The starting design is an antibody Fv set against a cupin domain-containing protein from Hyphomicrobiales. All the structures and outcomes described here are computed, and none has been measured.

Target sequence: MRMRYSRIFADSDGGSRFVDVETELELGFAAPPAEPLYAAKLSPASEAFWMGAVPTWKGDVPHTAPRRMAFVTVLGEYQITATSGETRKFPPGSVLLIEDTTGAGHMTRNISAGDTIVLAVALASQAQAVKEKAAGG

Starting design: VH: QVQLVQSGAEVKKPGASVKVSCKASGYTFSDYIMHWVRQAPGQGLEWMGYIQHFFKIIKYNEKFRGKATMTSDTSASTAYMELSSLRSDDTAVYYCARQTVKNFASLYWGQGTTVTVSS VL: DIVMTQSPSTLSASVGDRVTITCKASQDVINYLAWYQQKPGKAPKLLISDADNLQSGVPSRFSGSGSGTEFTLTISSLQPDDFATYFCQQLEKTPFTFGQGTKLEIK

This is the structural model for those sequences.
């Protein structure tokens, strides 16, 4: 069982790039006495919160991630354009690991007709995340 | 049907300048990076720089800093490269090239513009 | 600047041969490497991006492999149309340097 998601990071030229991440979920006793479930560790985390944007929200100016975070899209849809020129869309159920905390950043647009809401999870050290997420490289 | 159509061949004397144009069609011009690449006669390819229109980022190969000036006119979907203080070793074919959707690799190329510098 | 070194500089082969061209980077470029084909008098044509991602419309006899500092382009069964010069380019860090090129000559 595999989980696929997007990662955006600061590249060596001060820009931003996307990479695909694929994580194998391993069968184990996550909640005994319930039957085994498939699981994988994403990253150490400190807090979770809701983030939302109205349809008219203006995020199409360059900005960095304020910290390393995972976004899980719950409602609506947004897109992110990296300085590499790549644009990715994040409908409900999609996951983005956002790690471009330095450099030129990215641009964000709410592309739904209504509100877009994500569950945001603040994550720990960049160095540990890079080691775990460089599977496509 | 992405197309990049470059301006015609130029013959210049040392010390002059030249401005090469690259007109894009078949896509939203400002969404993608435009590279400039040169090839001297009988030689390999040399990356000169790129414009990222969306972020207003221009990256030059340091070798061409002060020699090349890259600009664009978004309303005309046209990229430009101006070469100043031309010398005989600036004789080359100059290409514009648009990135792929996903990465910096050069997917669509102009036909090339030959710039010849001779006394 | 990251130096890209191709080998061989010139390669002679027969139709049907398996051909391998190598590209070595002076620094780790991860998988940010492209391969191009150029025929005389024409612009380069992108064959492969991200080391092993074959571009649409490129014949399946072309393949790329490698990561880090060493990369290969393979033509599994050489065809007459494959006579050209081949370039690698690293795309990890500007300046986005090309290799010197490999001229493939068909016997």
């Amino acid at each position: 069982m595999r989980m696929r998601y997007s990662r955006i990071f600061a590249d060596s030229d001060g820009g931003s790039r996307f990479v695909d991440v694929e994580t194998e979920l391993e069968l184990g006793f996550a909640a005994p006495p319930a039957e085994p479930l498939y699981a994988a560790k994403l990253s150490p985390a400190s807090e979770a919160f809701w983030m939302g944007a109205v349809p008219t929200w203006k995020g199409d100016v360059p900005h960095t991630a304020p910290r390393r975070m995972a976004f899980v899209t719950v409602l609506g849809e947004y897109q992110i354009t990296a300085t590499s020129g790549e644009t990715r869309k994040f409908p409900p159920g999609s996951v983005l690991l956002i790690e471009d905390t330095t450099g030129a950043g990215h641009m964000t647009r709410n592309i739904s007709a209504g509100d877009t809401i994500v569950l945001a999870v603040a994550l720990a050290s960049q160095a540990q995340a890079v080691k775990e997420k460089a599977a496509g490289g | 049907q992405v197309q990049l159509v470059q301006s015609g061949a130029e013959v210049k004397k040392p010390g002059a300048s030249v401005k090469v144009s690259c007109k894009a069609s078949g896509y939203t011009f400002s969404d993608y990076i435009m590279h400039w690449v040169r090839q001297a006669p009988g030689q390999g390819l040399e990356w000169m720089g790129y414009i990222q229109h969306f972020f207003k980022i221009i990256k030059y190969n340091e070798k061409f800093r002060g020699k090349a000036t890259m600009t664009s006119d978004t309303s005309a979907s046209t990229a430009y490269m101006e070469l100043s203080s031309l010398r005989s070793d600036d004789t080359a074919v100059y290409y514009c090239a648009r990135q792929t959707v996903k990465n910096f690799a050069s997917l669509y190329w102009g036909q090339g513009t030959t710039v010849t510098v001779s006394s | 600047d990251i130096v890209m070194t191709q080998s061989p500089s010139t390669l002679s082969a027969s139709v049907g041969d398996r051909v391998t061209i190598t590209c070595k980077a002076s620094q780790d470029v991860i998988n940010y490497l492209a391969w191009y084909q150029q025929k005389p008098g024409k612009a380069p044509k992108l064959l492969i991006s991200d080391a092993d991602n074959l571009q649409s419309g490129v014949p399946s006899r072309f393949s790329g492999s490698g990561s880090g500092t060493e990369f290969t382009l393979t033509i599994s069964s050489l065809q007459p149309d494959d006579f050209a010069t081949y370039f690698c380019q690293q795309l990890e860090k500007t300046p986005f340097t090309f290799g010197q090129g490999t001229k493939l000559e068909i016997k």

Binder residues are marked VH or VL and numbered sequentially along each chain. VH covers target Thr81 to Glu86, where two strands flank a short loop, along with target Pro62, His106 and Met107. The VL CDR-L3 loop hydrogen-bonds to target Ser12, Asp13 and Arg17. Each step mutates the template, meaning the best design so far.

## Step 1: VH p.Gln99Tyr

VH Gln99, in CDR-H3, hydrogen-bonds to the backbone of target Ser84. With tyrosine here, the design is predicted to bind more weakly, and the template stands. The variant cannot be placed reliably on the target. A rigid aromatic ring may be unable to reproduce the bond made by the flexible glutamine.

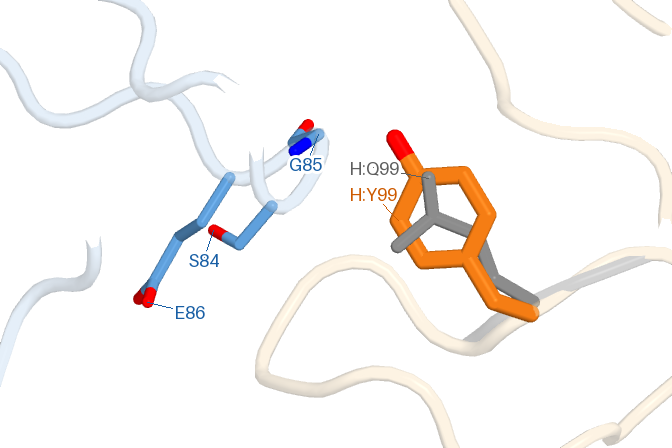
VH p.Gln99Tyr overlaid on the template's pose near target Ser84, Gly85 and Glu86, with the old side chain gray, the new one orange and target residues blue. The close-ups each come from a single predicted structure, whose polar contacts are dashed; only those that persist from model to model count as bonds in the text.

## Step 2: VH p.Ile33Thr

Threonine replaces VH Ile33, a CDR-H1 residue resting against target Ser84. Predicted binding weakens, so isoleucine stays. The variant's binding geometry is uncertain, but a smaller, more polar side chain plausibly gives the target loop less support.

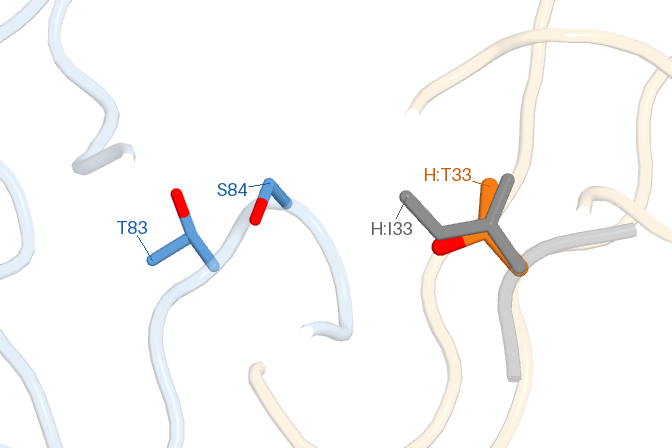
VH p.Ile33Thr beside target Thr83 and Ser84.

## Step 3: VH p.Phe55Thr

In CDR-H2, VH Phe55 nestles among target Pro62, Thr81, Ala82, Thr83, His106 and Met107. The threonine variant is predicted to bind more weakly and is set aside. No dependable model of the complex emerges. Threonine is probably too short to span the surface that the ring covers.

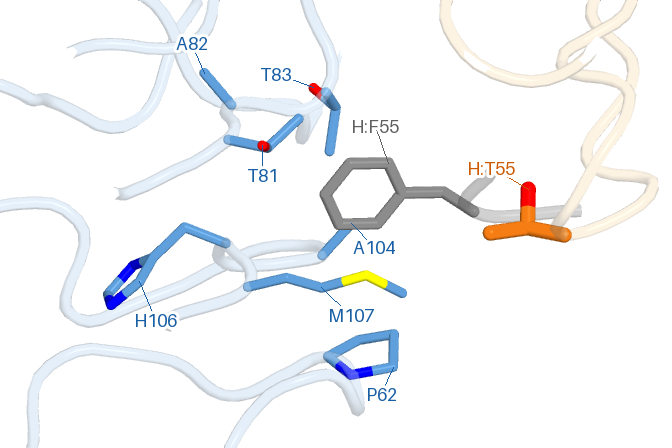
VH p.Phe55Thr overlaid on the template's pose, among target residues including Pro62, Thr83, His106 and Met107.

## Step 4: VL p.Phe96Trp

VL Phe96, in CDR-L3, only grazes target Asp13 and Arg17. Enlarging it to tryptophan gives weaker predicted binding, and the template is unchanged. The larger ring might crowd its neighbours, though with the variant's placement unresolved, the contacts offer no explanation.

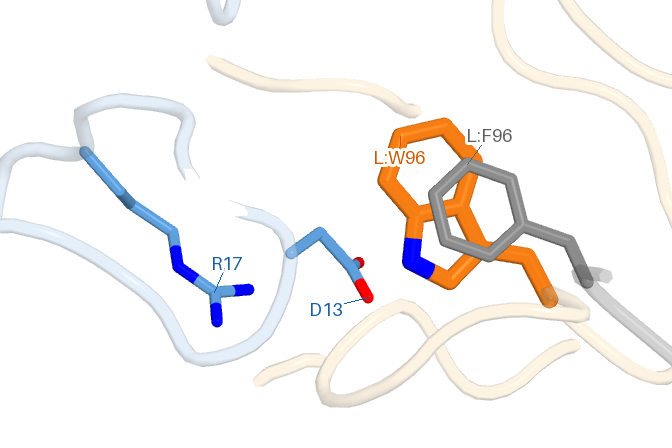
VL p.Phe96Trp near target Asp13 and Arg17.

## Step 5: VH p.Gln52Asn

This mutation shortens VH Gln52, a CDR-H2 residue in marginal contact with target Ala82, Thr83 and Gly85. The variant is predicted to bind far more tightly and becomes the template. VH Asn52 hydrogen-bonds to the backbone of target Thr83. Removing a methylene apparently puts the amide at a suitable distance from the main chain, with less flexibility to lose on binding.

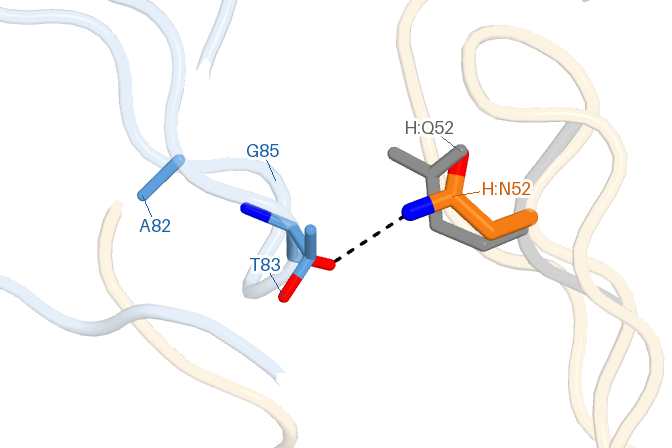
VH p.Gln52Asn with target Ala82, Thr83 and Gly85.

## Step 6: VH p.Gln99His

VH Gln99, still bonded to the backbone of target Ser84 in the new template, changes to histidine. Modelled binding is much weaker, so glutamine remains. As with tyrosine, there is no trustworthy bound arrangement. Both rings can form hydrogen bonds, which suggests that glutamine's reach and shape matter as well as its polarity.

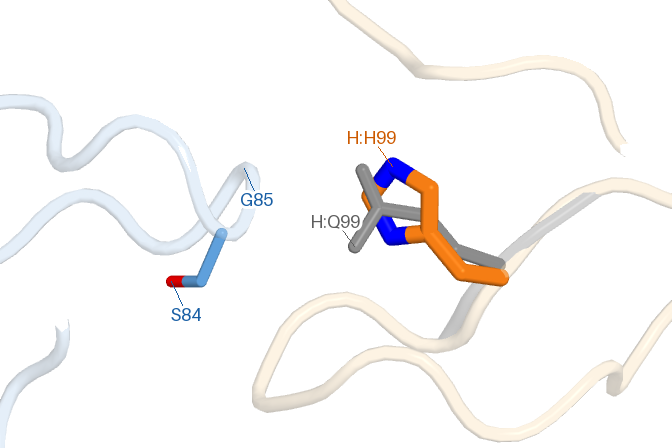
VH p.Gln99His overlaid on the template's pose beside target Ser84 and Gly85.

## Step 7: VH p.Val101Ser

VH Val101, in CDR-H3, lies at the fringe of the interface, skimming target Gly85 and Glu86. With serine, the design is predicted to bind more tightly, and the mutation joins VH Asn52 in the template. Serine skims the same residues, so the contacts do not explain the gain. A small hydroxyl side chain may simply be more comfortable near a charged, hydrated edge.

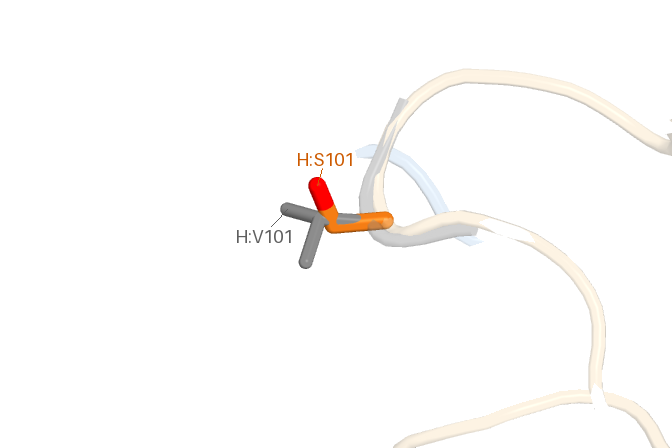
VH p.Val101Ser, with no target residue close enough to be drawn.

## Step 8: VH p.Phe55Tyr

A hydroxyl is added to VH Phe55, whose ring lies against target Pro62, Thr81 to Thr83, His106 and Met107. The prediction is for weaker binding, and phenylalanine is kept. Tyrosine preserves most of the packing and adds hydrogen bonds to the backbone of target Thr81 and Met107. Those bonds may not repay the cost of stripping water from the hydroxyl and fitting it into a snug site.

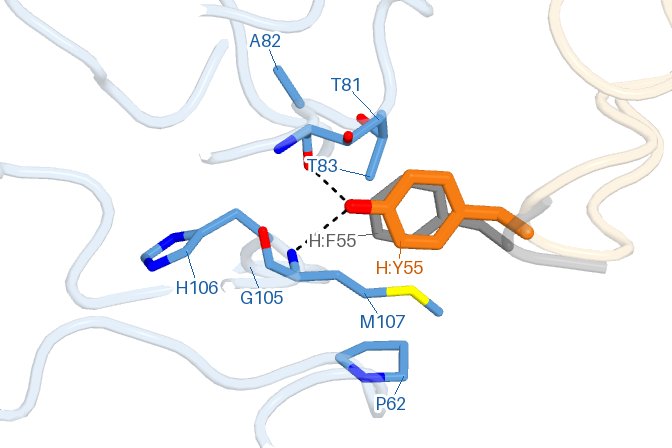
VH p.Phe55Tyr among target residues including Pro62, Thr81, His106 and Met107.

## Step 9: VH p.Asn52His

Histidine takes the place of VH Asn52, which bonds to the backbone of target Thr83. This variant is expected to bind more weakly and is dropped. The ring leans on target Thr83 but the hydrogen bond is gone. Since glutamine also lacks that bond, it is the likeliest source of asparagine's advantage.

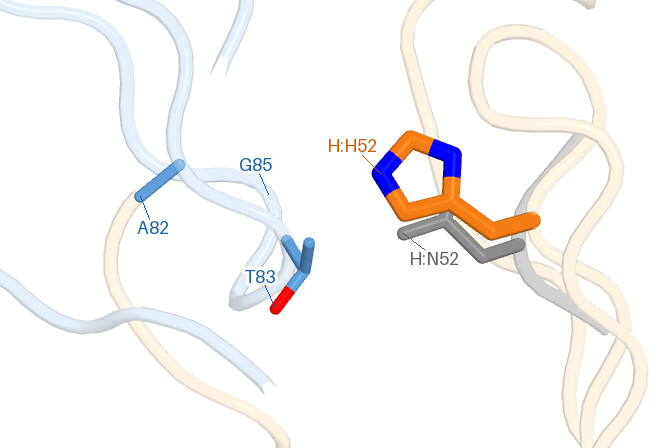
VH p.Asn52His with target Ala82, Thr83 and Gly85.

## Step 10: VH p.Ile57Ser

VH Ile57, in CDR-H2, presses against target Thr83. Cutting it back to serine weakens predicted binding sharply, and the template holds. Serine has no lasting contact with the target, although elsewhere VH Gln99 now meets target Gly85 and VL Lys93 meets target Asp13. These additions seem unable to make up for the lost nonpolar cover over target Thr83.

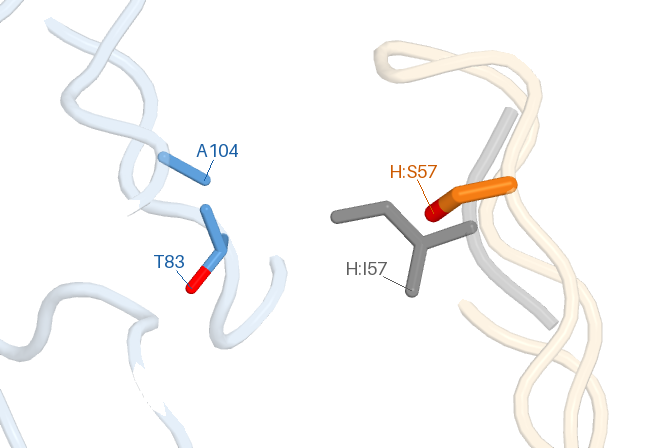
VH p.Ile57Ser near target Thr83 and Ala104.

## Step 11: VH p.Phe104Leu

VH Phe104, in CDR-H3, lies against both target Arg17 and Ser84, linking the two parts of the site. The leucine variant is predicted to bind far more weakly and is not carried forward. Its position on the target is uncertain. Hydrophobicity alone appears insufficient, perhaps because a flat aromatic face suits arginine better than a branched chain does.

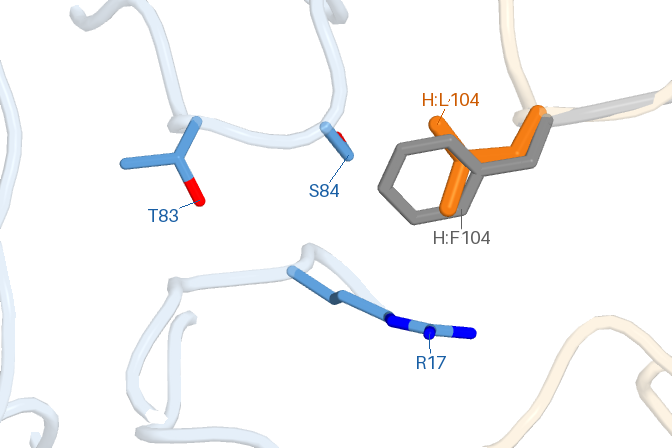
VH p.Phe104Leu with target Arg17, Thr83 and Ser84.

## Step 12: VH p.Ile57Leu

VH Ile57, in contact with target Thr83, is exchanged for its isomer leucine. Predicted binding is about the same, and the template keeps isoleucine. Leucine makes only glancing contact with target Thr83 and Ala104. Set beside the serine result, this suggests that nonpolar bulk matters more here than exact shape.

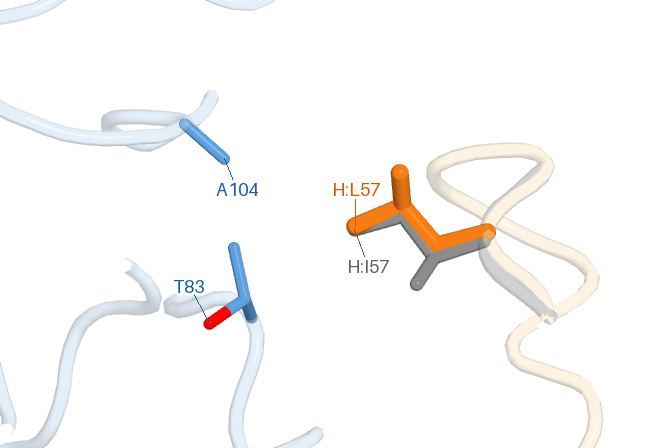
VH p.Ile57Leu near target Thr83 and Ala104.

## Step 13: VL p.Lys93Tyr

VL Lys93, in CDR-L3, brushes target Ser12, Asp13 and Arg17. With tyrosine, the design is modelled as binding more weakly, so lysine stays. The ring settles against target Ser12 and Asp13, while neighbouring VL Glu92 loses its backbone hydrogen bond to target Ser12. Making room for the ring may shift the loop, trading a useful bond for less valuable packing.

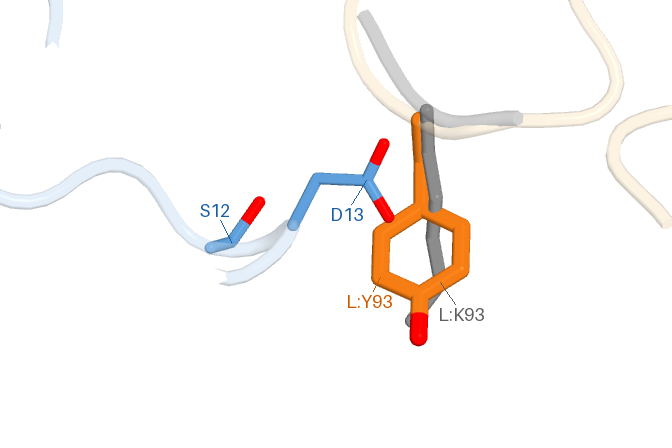
VL p.Lys93Tyr beside target Ser12 and Asp13.

## Step 14: VH p.Phe54Thr

Threonine replaces VH Phe54, a CDR-H2 residue lying against target Thr81 and Met107. Predicted binding tightens, and this variant becomes the template. Threonine retains only the contact with target Met107, so added contact cannot explain the gain. A compact, partly polar residue may fit the loop more easily or leave less hydrophobic surface exposed.

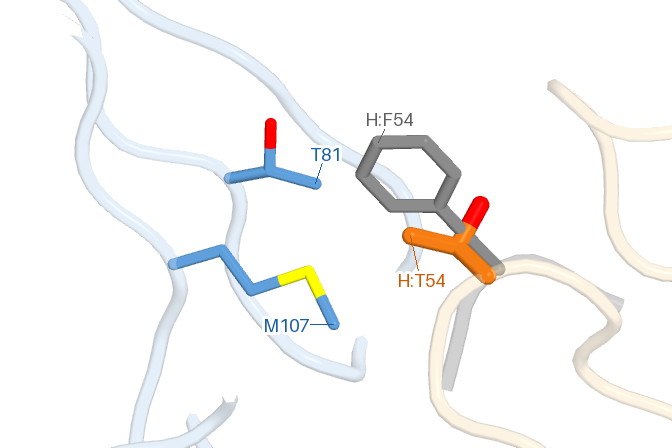
VH p.Phe54Thr with target Thr81 and Met107.

## Step 15: VL p.Leu91Thr

VL Leu91, in CDR-L3, uses its backbone to hydrogen-bond to target Arg17. A change to threonine leaves computed binding essentially level, and leucine is retained. The bond persists, probably because a main-chain interaction asks little of the side chain as long as the loop holds its shape.

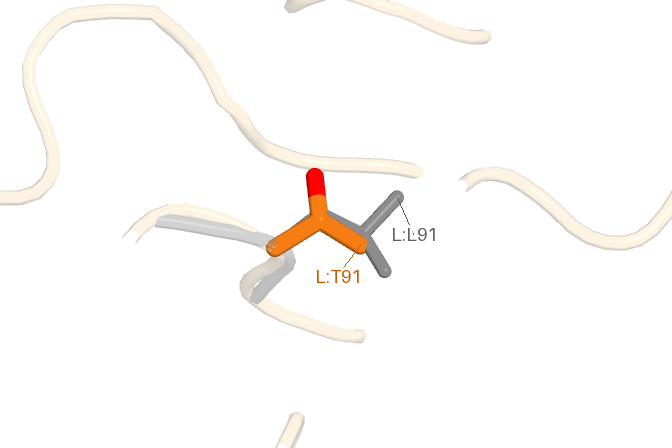
VL p.Leu91Thr, with no target residue near enough to be drawn.

## Step 16: VL p.Glu92Gly

VL Glu92, also in CDR-L3, bonds to target Ser12 and Arg17 through its backbone and to target Ser12 through its side chain. The glycine variant is predicted to bind more weakly, leaving the template as it is. Only the backbone bond to target Arg17 survives. Glycine removes the carboxylate and may also loosen the loop, which would account for the lost hold on target Ser12.

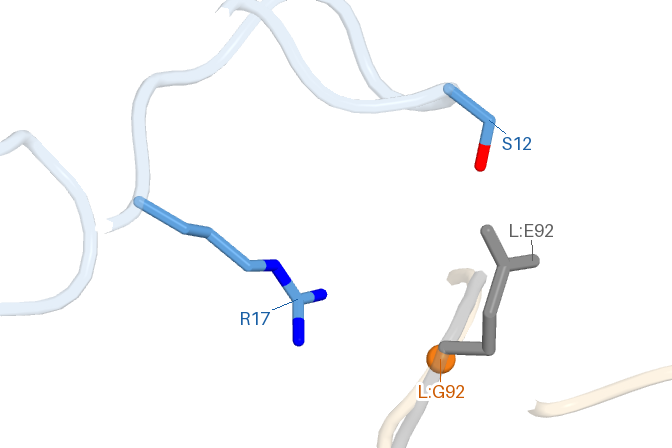
VL p.Glu92Gly with target Ser12 and Arg17.

## Step 17: VH p.Phe104Asp

VH Phe104, resting against target Arg17 and Ser84, changes to negatively charged aspartate. Much weaker binding is predicted, and phenylalanine stays. The complex is too uncertain to show whether a salt bridge to the arginine forms. Together with leucine, this points to a need for the broad aromatic ring.

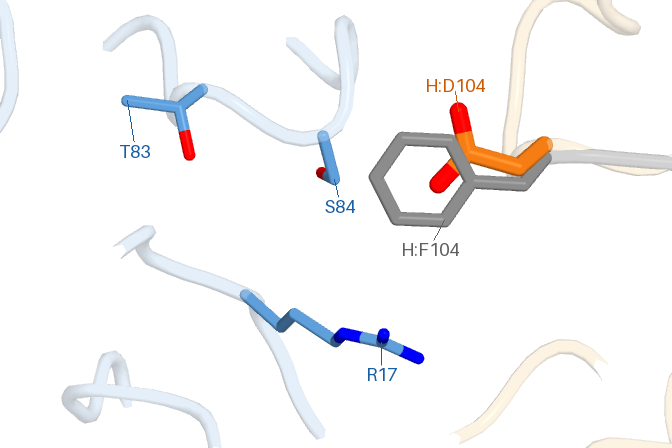
VH p.Phe104Asp overlaid on the template's pose near target Arg17, Thr83 and Ser84.

## The final template

The best design of the series carries VH p.Gln52Asn, VH p.Phe54Thr and VH p.Val101Ser. It is predicted to bind far more tightly than the start, and its interface is modelled with confidence.

Final design: VH: QVQLVQSGAEVKKPGASVKVSCKASGYTFSDYIMHWVRQAPGQGLEWMGYINHTFKIIKYNEKFRGKATMTSDTSASTAYMELSSLRSDDTAVYYCARQTSKNFASLYWGQGTTVTVSS VL: DIVMTQSPSTLSASVGDRVTITCKASQDVINYLAWYQQKPGKAPKLLISDADNLQSGVPSRFSGSGSGTEFTLTISSLQPDDFATYFCQQLEKTPFTFGQGTKLEIK

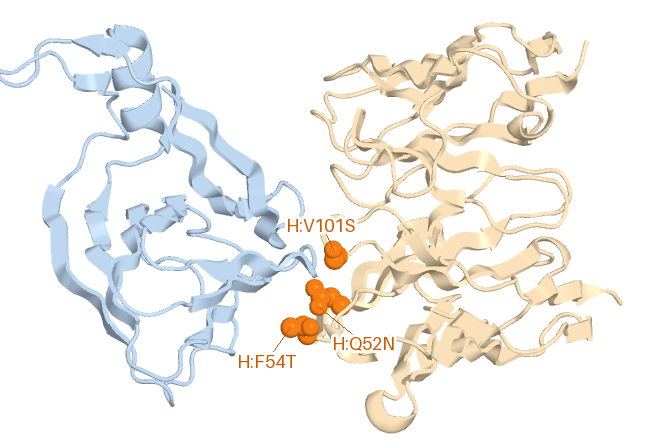
The whole final complex, with the target pale blue, the binder pale orange and the side chains that differ from the start as orange spheres.

## What this target wants from a binder

Around target Thr83 and Ser84, the predictions favor amides of suitable length to reach the backbone: asparagine at VH 52 and glutamine at VH 99. They also favor nonpolar support, with isoleucine at VH 33, isoleucine or leucine at VH 57, and phenylalanine at VH 55 and VH 104. Smaller polar residues are preferred at VH 54 and VH 101, as threonine and serine respectively.

Target Ser12, Asp13 and Arg17 are held largely by hydrogen bonds from CDR-L3, where the predictions favor glutamate at VL 92 and accept leucine or threonine at VL 91. In the final model, VL Thr94 and VH Lys59 also bond to target Asp13, VL Tyr32 lies against target Arg17, and VH Lys102 meets target Glu86, though no step tests these positions.

The predictions argue against rings at VH 52 or VH 99, against small polar residues at VH 33, VH 55 or VH 57, and against giving up the ring at VH 104. They also disfavor glycine at VL 92 and extra bulk at VL 93 or VL 96. New contacts alone are a poor guide: tyrosine at VH 55 or VL 93 makes some, yet each variant is predicted to bind more weakly.